# Minibinder mutations against an Ignavibacterium YdcF family protein

A tyrosine stands out on one helix of this target, a YdcF family protein from Ignavibacterium. Phenylalanines, leucines and an arginine lie around it, and a more polar set of loops forms the rest of the site. The binder is a 65-residue minibinder with three helices.

Target sequence: MIGFLFFSFFFIASRQERVKLQPLNNKTAYTVVVLGAAVWSDNKPSPILAARVDKAIDILKNYRVEHLYFTGSNAPGELSEAEVALNYLKSKNIPTDRIITESNTTSTTEQIQFIKNKISDEAKNNLIVISDAFHLVRIKEISKFHQLKIKTIASELELNFFSDIYNKLRESLALTVFWFFAI

Starting binder: MSEAERRREIQERLDELKERAIEAVREAGGDESNEDPVGFDALFRLLSSPEGRKLFILDAIYNNR

Computed backbone of the complex, before any changes:
Amino acid sequence: MIGFLFFSFFFIASRQERVKLQPLNNKTAYTVVVLGAAVWSDNKPSPILAARVDKAIDILKNYRVEHLYFTGSNAPGELSEAEVALNYLKSKNIPTDRIITESNTTSTTEQIQFIKNKISDEAKNNLIVISDAFHLVRIKEISKFHQLKIKTIASELELNFFSDIYNKLRESLALTVFWFFAI
Amino acid sequence: MSEAERRREIQERLDELKERAIEAVREAGGDESNEDPVGFDALFRLLSSPEGRKLFILDAIYNNR
Repeated sequence: MIGFLFFSFFFIASRQERVKLQPLNNKTAYTVVVLGAAVWSDNKPSPILAARVDKAIDILKNYRVEHLYFTGSNAPGELSEAEVALNYLKSKNIPTDRIITESNTTSTTEQIQFIKNKISDEAKNNLIVISDAFHLVRIKEISKFHQLKIKTIASELELNFFSDIYNKLRESLALTVFWFFAI
Repeated sequence: MSEAERRREIQERLDELKERAIEAVREAGGDESNEDPVGFDALFRLLSSPEGRKLFILDAIYNNR
């Protein structure tokens, strides 16, 4: 197990740059999925969630997007992670007519399973998943396991050195667990 | 307890341990150490304790999105 933790850490480090900015074009109508993240008790998004939604807004402005999904359930306030993401987007004066919330998933694996099982086959042909740079490698691995083809784009979240290393170690553990147990 | 409340408890306890680890490194290392080694030492202290390891694992399980 410990040897796999070192392997997974370097596996993530070696692939992170390739997955964080995959090319898009202006002719394809994309389906965009923003994975849920931490929400504060006052229904305010964490910096992580805000950065993910900000990237989604950038994509809405620069590319053709048929639907934008916000995922994620249970948060400490009254709203789900998906609902907080929607409210944050509304606060930026972005129209909500193409936005769909999913408020029941609690993990990356569940969110990928939601995409596989609940989004139409046509929409799945042109999927973009938005998350953090350190997280996208594991998202790709889970998607490959479920035979789901996605493009990944990283938020522009900036982390100090401690937080950056902490999150990479956490992702290494989570990826190692996924390799052994598929969770 | 709801899963969201469990995630909040993990995050709060983990933030508390991170702060204590950073403070312990500053007190042990003397003054003026504003280096990246403070971050490494704090992370090492966090992961060297049984509670820190438990919370790190729980964080990976419950905040893995």

All structures here are predicted, and every binding outcome is computed from them rather than measured.

In the starting model, binder L14, K18, L43, L46, F56 and D59 surround that tyrosine, target Y166. Helix 1 also reaches the target's N74–P76 loop, helix 2 covers target F161 and F162, and the binder's tail lies by target S107 and E81. Each trial mutates the reference, meaning the best design so far, and is compared with it.

## Trial 1: A4V

The predicted affinity class for A4V is essentially unaltered. Binder A4, in helix 1, rests against target N74 and A75. Valine adds nonpolar bulk without offering the loop a hydrogen bond, but the variant cannot be placed reliably, so its fit is unknown. The starting design remains the reference.

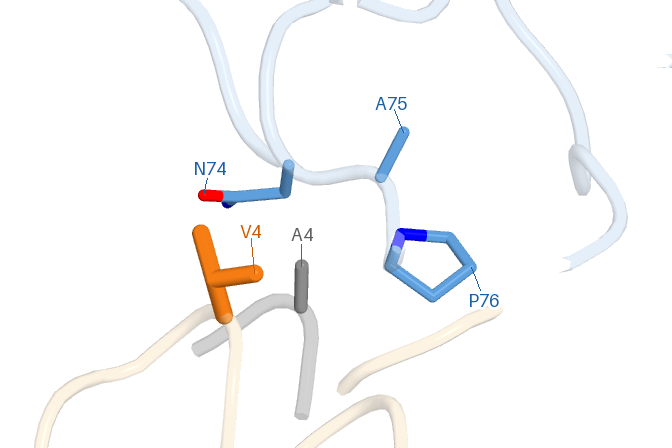
A4V beside target N74, A75 and P76, with the old side chain gray, the new one orange and target residues blue, as in all close-ups. These views use one predicted model apiece and draw its polar contacts as dashes; the description keeps to bonds found in a majority of the models.

## Trial 2: D59M

D59M makes predicted binding weaker. Binder D59, in helix 3, hydrogen-bonds to target Y166 and forms a salt bridge with R170. Methionine has no charge and is a poor hydrogen-bond acceptor. The variant's position is uncertain, but removing the carboxylate is the likely cause, and D59 stays.

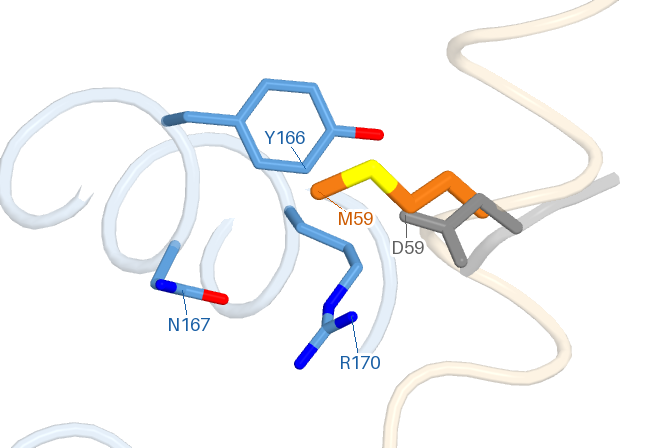
D59M laid onto the reference pose, with target Y166, N167 and R170.

## Trial 3: F56E

The predicted affinity flag for F56E is down. Binder F56, in helix 3, lies across target Y166, L169, R170 and L173. No dependable complex emerges with glutamate. Although R170 is near, this largely nonpolar patch probably suits a broad ring better than a charge that prefers water. F56 is kept.

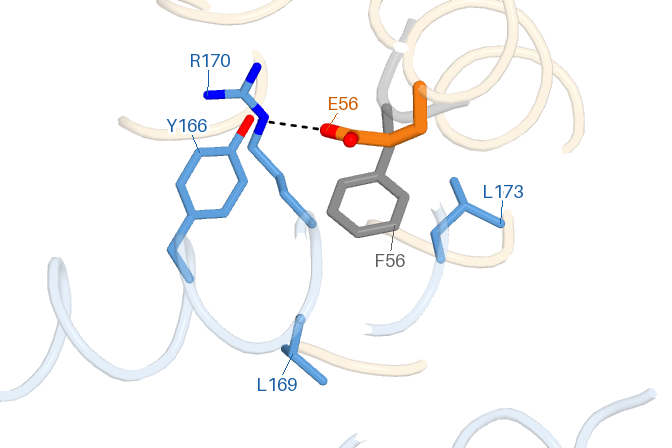
F56E with target Y166, L169, R170 and L173.

## Trial 4: I57G

With I57G, predicted binding goes down. Binder I57 only grazes target L173, and the variant has no trustworthy placement, so contacts explain little. Glycine may destabilize helix 3, which presents F56 and D59, or remove support within the binder's fold. The mutation is dropped.

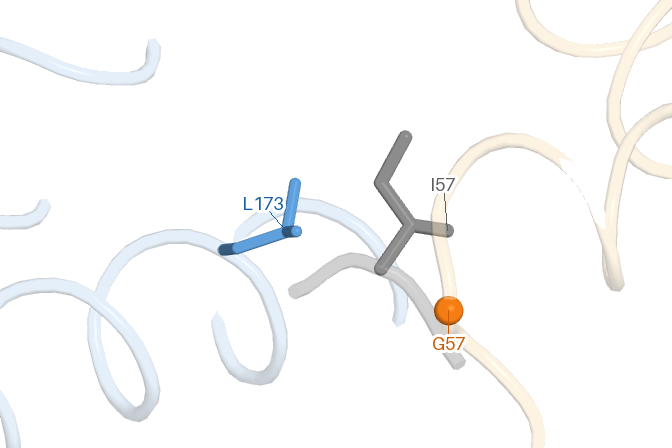
I57G next to target L173.

## Trial 5: I57R and R65M

The affinity class for I57R with R65M is predicted to be compromised. Binder R65, the last residue, forms a salt bridge with target E81 and lies against S107, while its backbone hydrogen-bonds to R52 and H135. Methionine cannot pair with E81, and arginine at 57 puts a charge near target L173. The binding geometry is unresolved and either mutation could be responsible. Neither is kept.

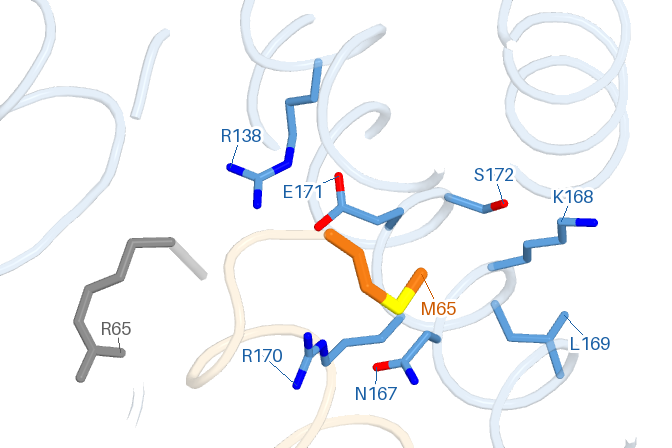
R65M laid onto the reference pose, with target R138 and the stretch from N167 to S172.

## Trial 6: F40R

F40R makes modelled binding stronger. Binder F40, in helix 2, sits against target F161, whereas arginine hardly reaches it. Elsewhere, binder R7 moves its hydrogen bond from the backbone of target N74 to that of T106, and the R65 backbone loses its bond to H135.

These contacts do not clearly explain the gain. Position 40 may be exposed enough to favor a polar residue, or the binder may settle differently. This variant becomes the reference.

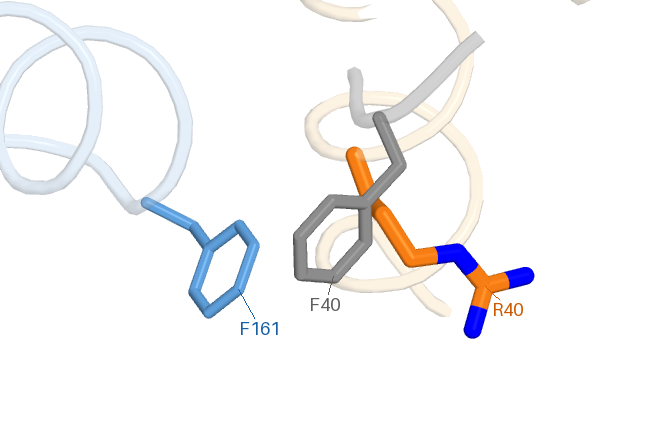
F40R beside target F161.

## Trial 7: A4F, R40L and D59N

For A4F, R40L and D59N together, the predicted affinity flag is sharply down. Phenylalanine puts a large ring where binder A4 meets target N74, and leucine makes position 40 nonpolar again. Asparagine at 59 could still hydrogen-bond to target Y166 but cannot form the salt bridge with R170. That would fit trial 2, though with no settled pose and no mutation isolated, it is only a suspicion. All are discarded.

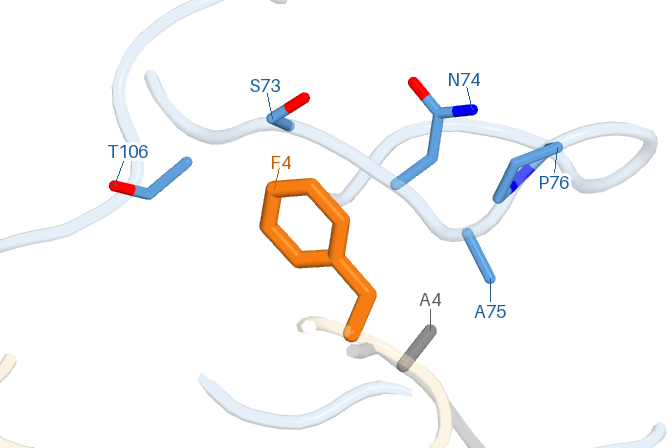
A4F with target S73, N74, A75, P76 and T106.

## Trial 8: E3F and D36I

With E3F and D36I, predicted binding goes up by a wide margin. In helix 1, binder E3 only brushes target T106, while phenylalanine lies against both T106 and N74. In helix 2, isoleucine keeps the contact that D36 has with target F161, presenting a hydrocarbon surface to the ring in place of a charge.

Binder E35 also gains contact with target N160 and a hydrogen bond to the F161 backbone, and R65 now meets target A37. Better nonpolar burial at both ends of the site is a plausible reason, although the credit cannot be divided. Both mutations enter the reference.

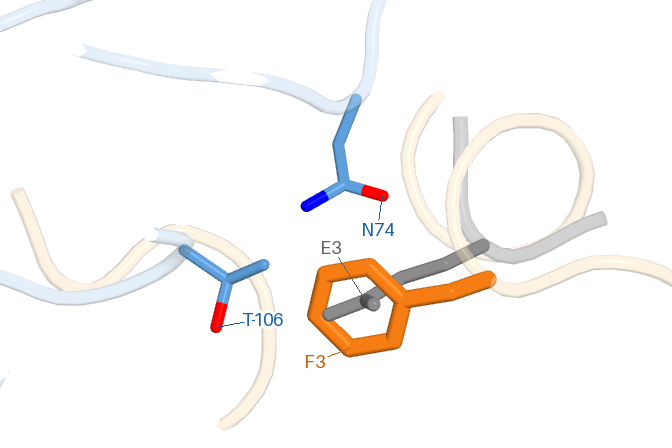
E3F with target N74 and T106.

## Trial 9: R8F

R8F leaves the predicted affinity class about where it is. Binder R8, in helix 1, rests on target P76, and phenylalanine keeps that contact while reaching target W40. Aromatic rings generally stack well with proline and tryptophan, but the added contact brings no clear benefit here, perhaps because it offsets the loss of charge. The reference retains R8.

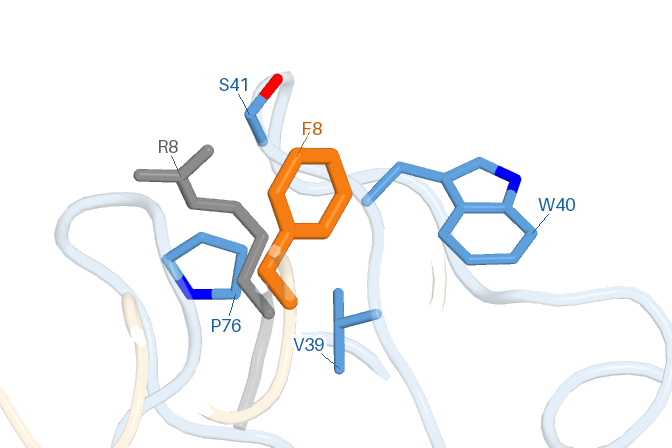
R8F with target V39, W40, S41 and P76.

## Trial 10: R7M, F56K and R65L

R7M, F56K and R65L make predicted binding much weaker. In the reference, binder R7 and R65 both form salt bridges with target E81, and R7 also hydrogen-bonds to the T106 backbone. Methionine and leucine can supply none of these side-chain interactions. Lysine at 56 brings a positive charge to the nonpolar patch beside target R170. Any of these could matter, and the model finds no convincing arrangement. None is carried forward.

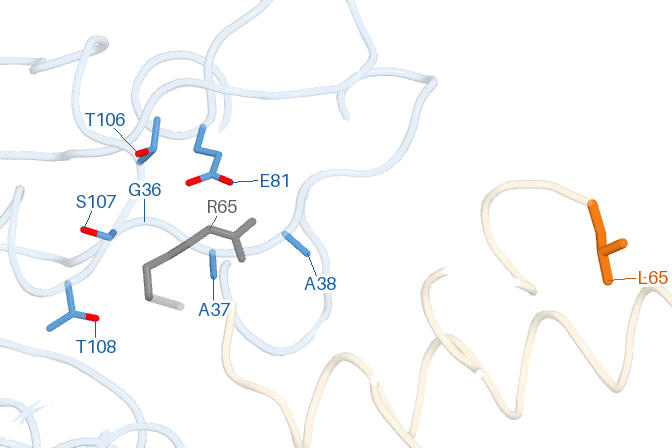
R65L laid onto the reference pose, with target G36–A38, E81 and T106–T108.

## Trial 11: N64G

The predicted affinity flag for N64G is roughly flat. Binder N64, in the tail, lies against target S107 and hydrogen-bonds to T108 through its backbone and to R138 through its side chain. Glycine gives up the S107 contact but bonds to both T108 and R138 through the backbone.

Meanwhile, binder R8 trades target P76 for a salt bridge with E78, and the R65 backbone bonds to target R52. The main chain appears able to do much of the work at 64. The reference keeps N64.

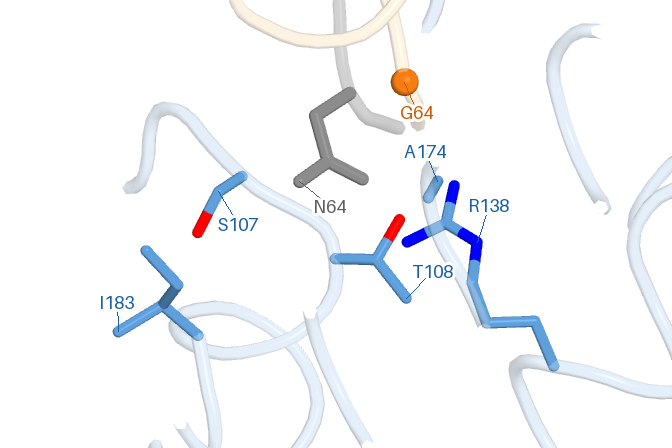
N64G with target S107, T108, R138, A174 and I183.

## Trial 12: R40F, I57T and R65E

With R40F, I57T and R65E, computed binding falls steeply. R40F undoes the mutation from trial 6, and threonine at 57 is smaller than isoleucine and less suited to a helix. R65E replaces a salt-bridge partner of target E81 with a like charge. Repulsion is plausible, but the complex is too uncertain to show it and the effects cannot be separated. The reference stands.

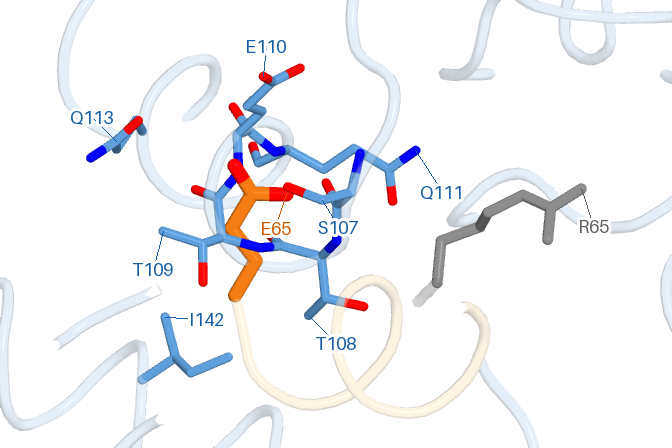
R65E laid onto the reference pose, with target S107–Q111, Q113 and I142.

## Trial 13: A4Q and G39D

The predicted affinity class for A4Q with G39D is severely compromised. Glutamine adds a longer polar side chain beside target N74. Binder G39, in helix 2, lightly contacts target F161 and F162, so aspartate introduces both bulk and charge near their rings. The variant has no reliable placement, and this trial alone cannot say which mutation is costly. The pair is set aside.

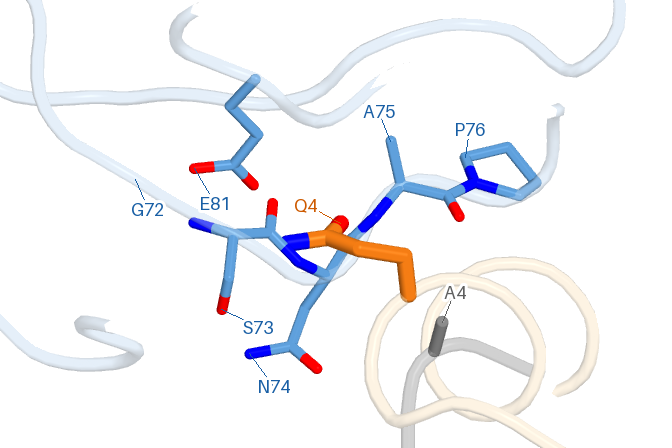
A4Q laid onto the reference pose, with target G72–P76 and E81.

## Trial 14: A4Q, R8K and S33D

A4Q, R8K and S33D make predicted binding stronger. Where binder A4 only contacts target N74, glutamine lies along N74 and A75 and hydrogen-bonds to S73. Lysine at 8 exchanges arginine's P76 contact for a hydrogen bond to target N74 and a salt bridge with E78. Binder position 33, in a loop, has no lasting target contact before or after.

Helix 1 now seems better matched to this polar loop, though no mutation is isolated. All three join the reference. Since Q4 is accommodated here, G39D looks the likelier problem in trial 13.

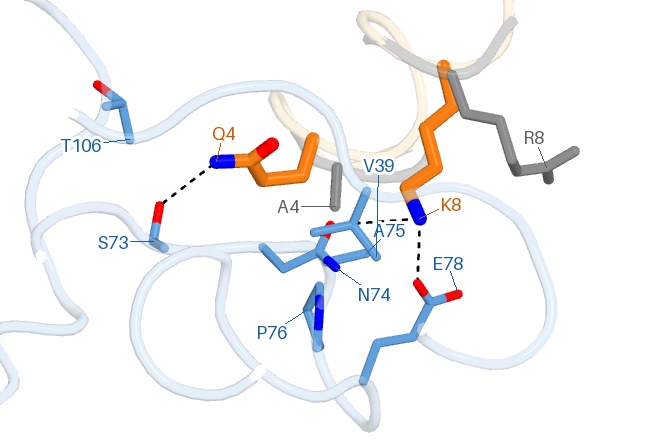
A4Q and R8K with target V39, S73–P76, E78 and T106.

## Trial 15: L46S and F56L

For L46S with F56L, the predicted affinity flag is far down. Binder L46, from helix 2, and F56, from helix 3, both lie against target Y166. Serine is small and polar, and leucine offers less surface than phenylalanine. No credible pose results, but thinning the nonpolar cover around Y166 is a reasonable explanation. Both original residues stay.

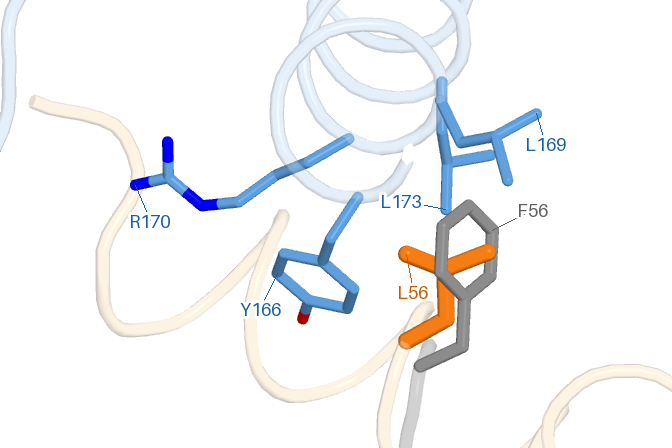
F56L with target Y166, L169, R170 and L173.

## Trial 16: G39D

With G39D alone, predicted binding drops heavily. Aspartate presses against target F161 and F162, which glycine only skims. Binder E35 loses its contacts with target N160 and F161, including the hydrogen bond to the F161 backbone. The new side chain probably crowds this part of helix 2 away from the target while holding a charge against aromatic rings. This supports the suspicion about trial 13, and G39 is retained.

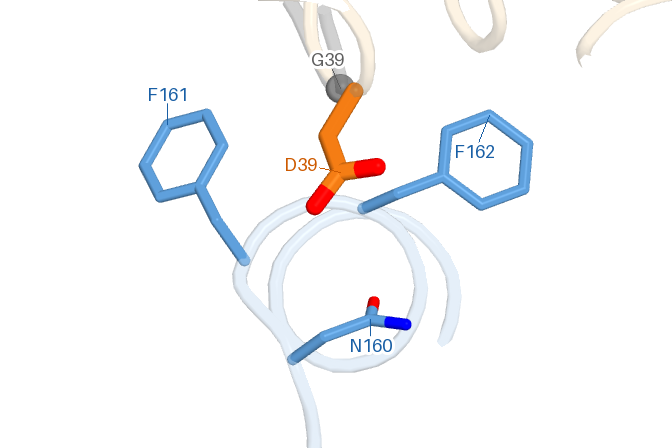
G39D with target N160, F161 and F162.

## Trial 17: K8R, A42V and I61L

The predicted affinity class for K8R, A42V and I61L is heavily compromised. Arginine at 8 keeps the salt bridge with target E78 but loses lysine's hydrogen bond to N74. Binder A42, in helix 2, sits against target F162, and valine fails to hold that contact. Leucine at 61, in helix 3, gains only a glancing contact with target V177, where isoleucine has no steady partner.

In the tail, N64 bonds to target R138 through its backbone instead of its side chain, and the R65 backbone bonds to R52. Valine may fit poorly, but the loss cannot be assigned to one mutation. None is adopted.

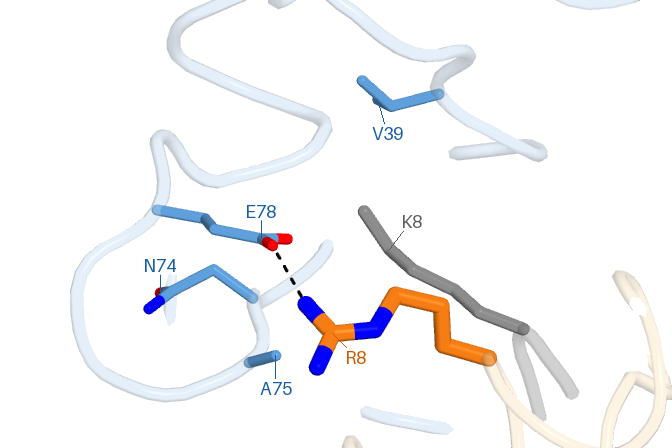
K8R with target V39, N74, A75 and E78.

## The overall best design

The best design is the reference from trial 14, carrying E3F, A4Q, R8K, S33D, D36I and F40R. Its interface is modelled with confidence, and it is predicted to bind far better than the starting design.

Final binder: MSFQERRKEIQERLDELKERAIEAVREAGGDEDNEIPVGRDALFRLLSSPEGRKLFILDAIYNNR

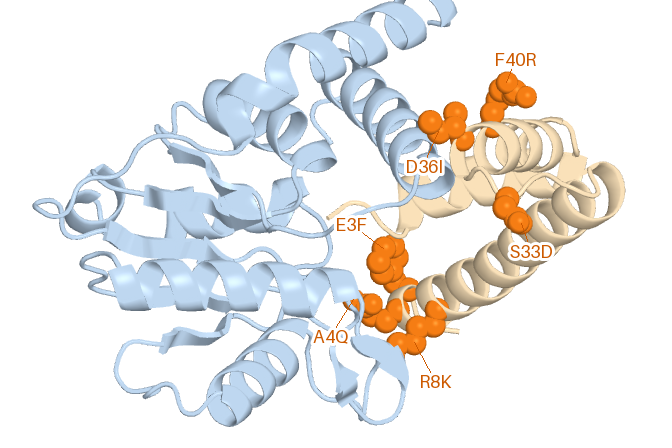
The whole final complex, with the target pale blue, the binder pale orange and side chains that differ from the start as orange spheres.

## What the predictions favor against this target

The predictions favor nonpolar cover around target Y166, provided by binder L14, L43, L46, F56 and the chain of K18. Position 56 suits an aromatic ring that also reaches target L169 and L173, and position 59 an acid that engages both Y166 and R170. Glycine at 57 is disfavored despite its slight contact.

Near target F161 and F162, the favored arrangement has isoleucine at binder 36, glycine at 39 and alanine at 42, with E35 reaching the target backbone. Aspartate at 39 is the clearest thing to avoid, while arginine does better than phenylalanine at 40.

On the loop side, the best model puts binder F3 against target T106, Q4 by S73 and K8 by N74 and E78, with R7 and R65 pairing with E81. These preferences rest on combined mutations, but every variant that replaces R65 is predicted to bind less well. Position 64 tolerates glycine, apparently because its backbone can serve target T108 and R138. Added contact alone is a poor guide: the predictions favor side chains that match the local chemistry and leave neighboring interactions in place.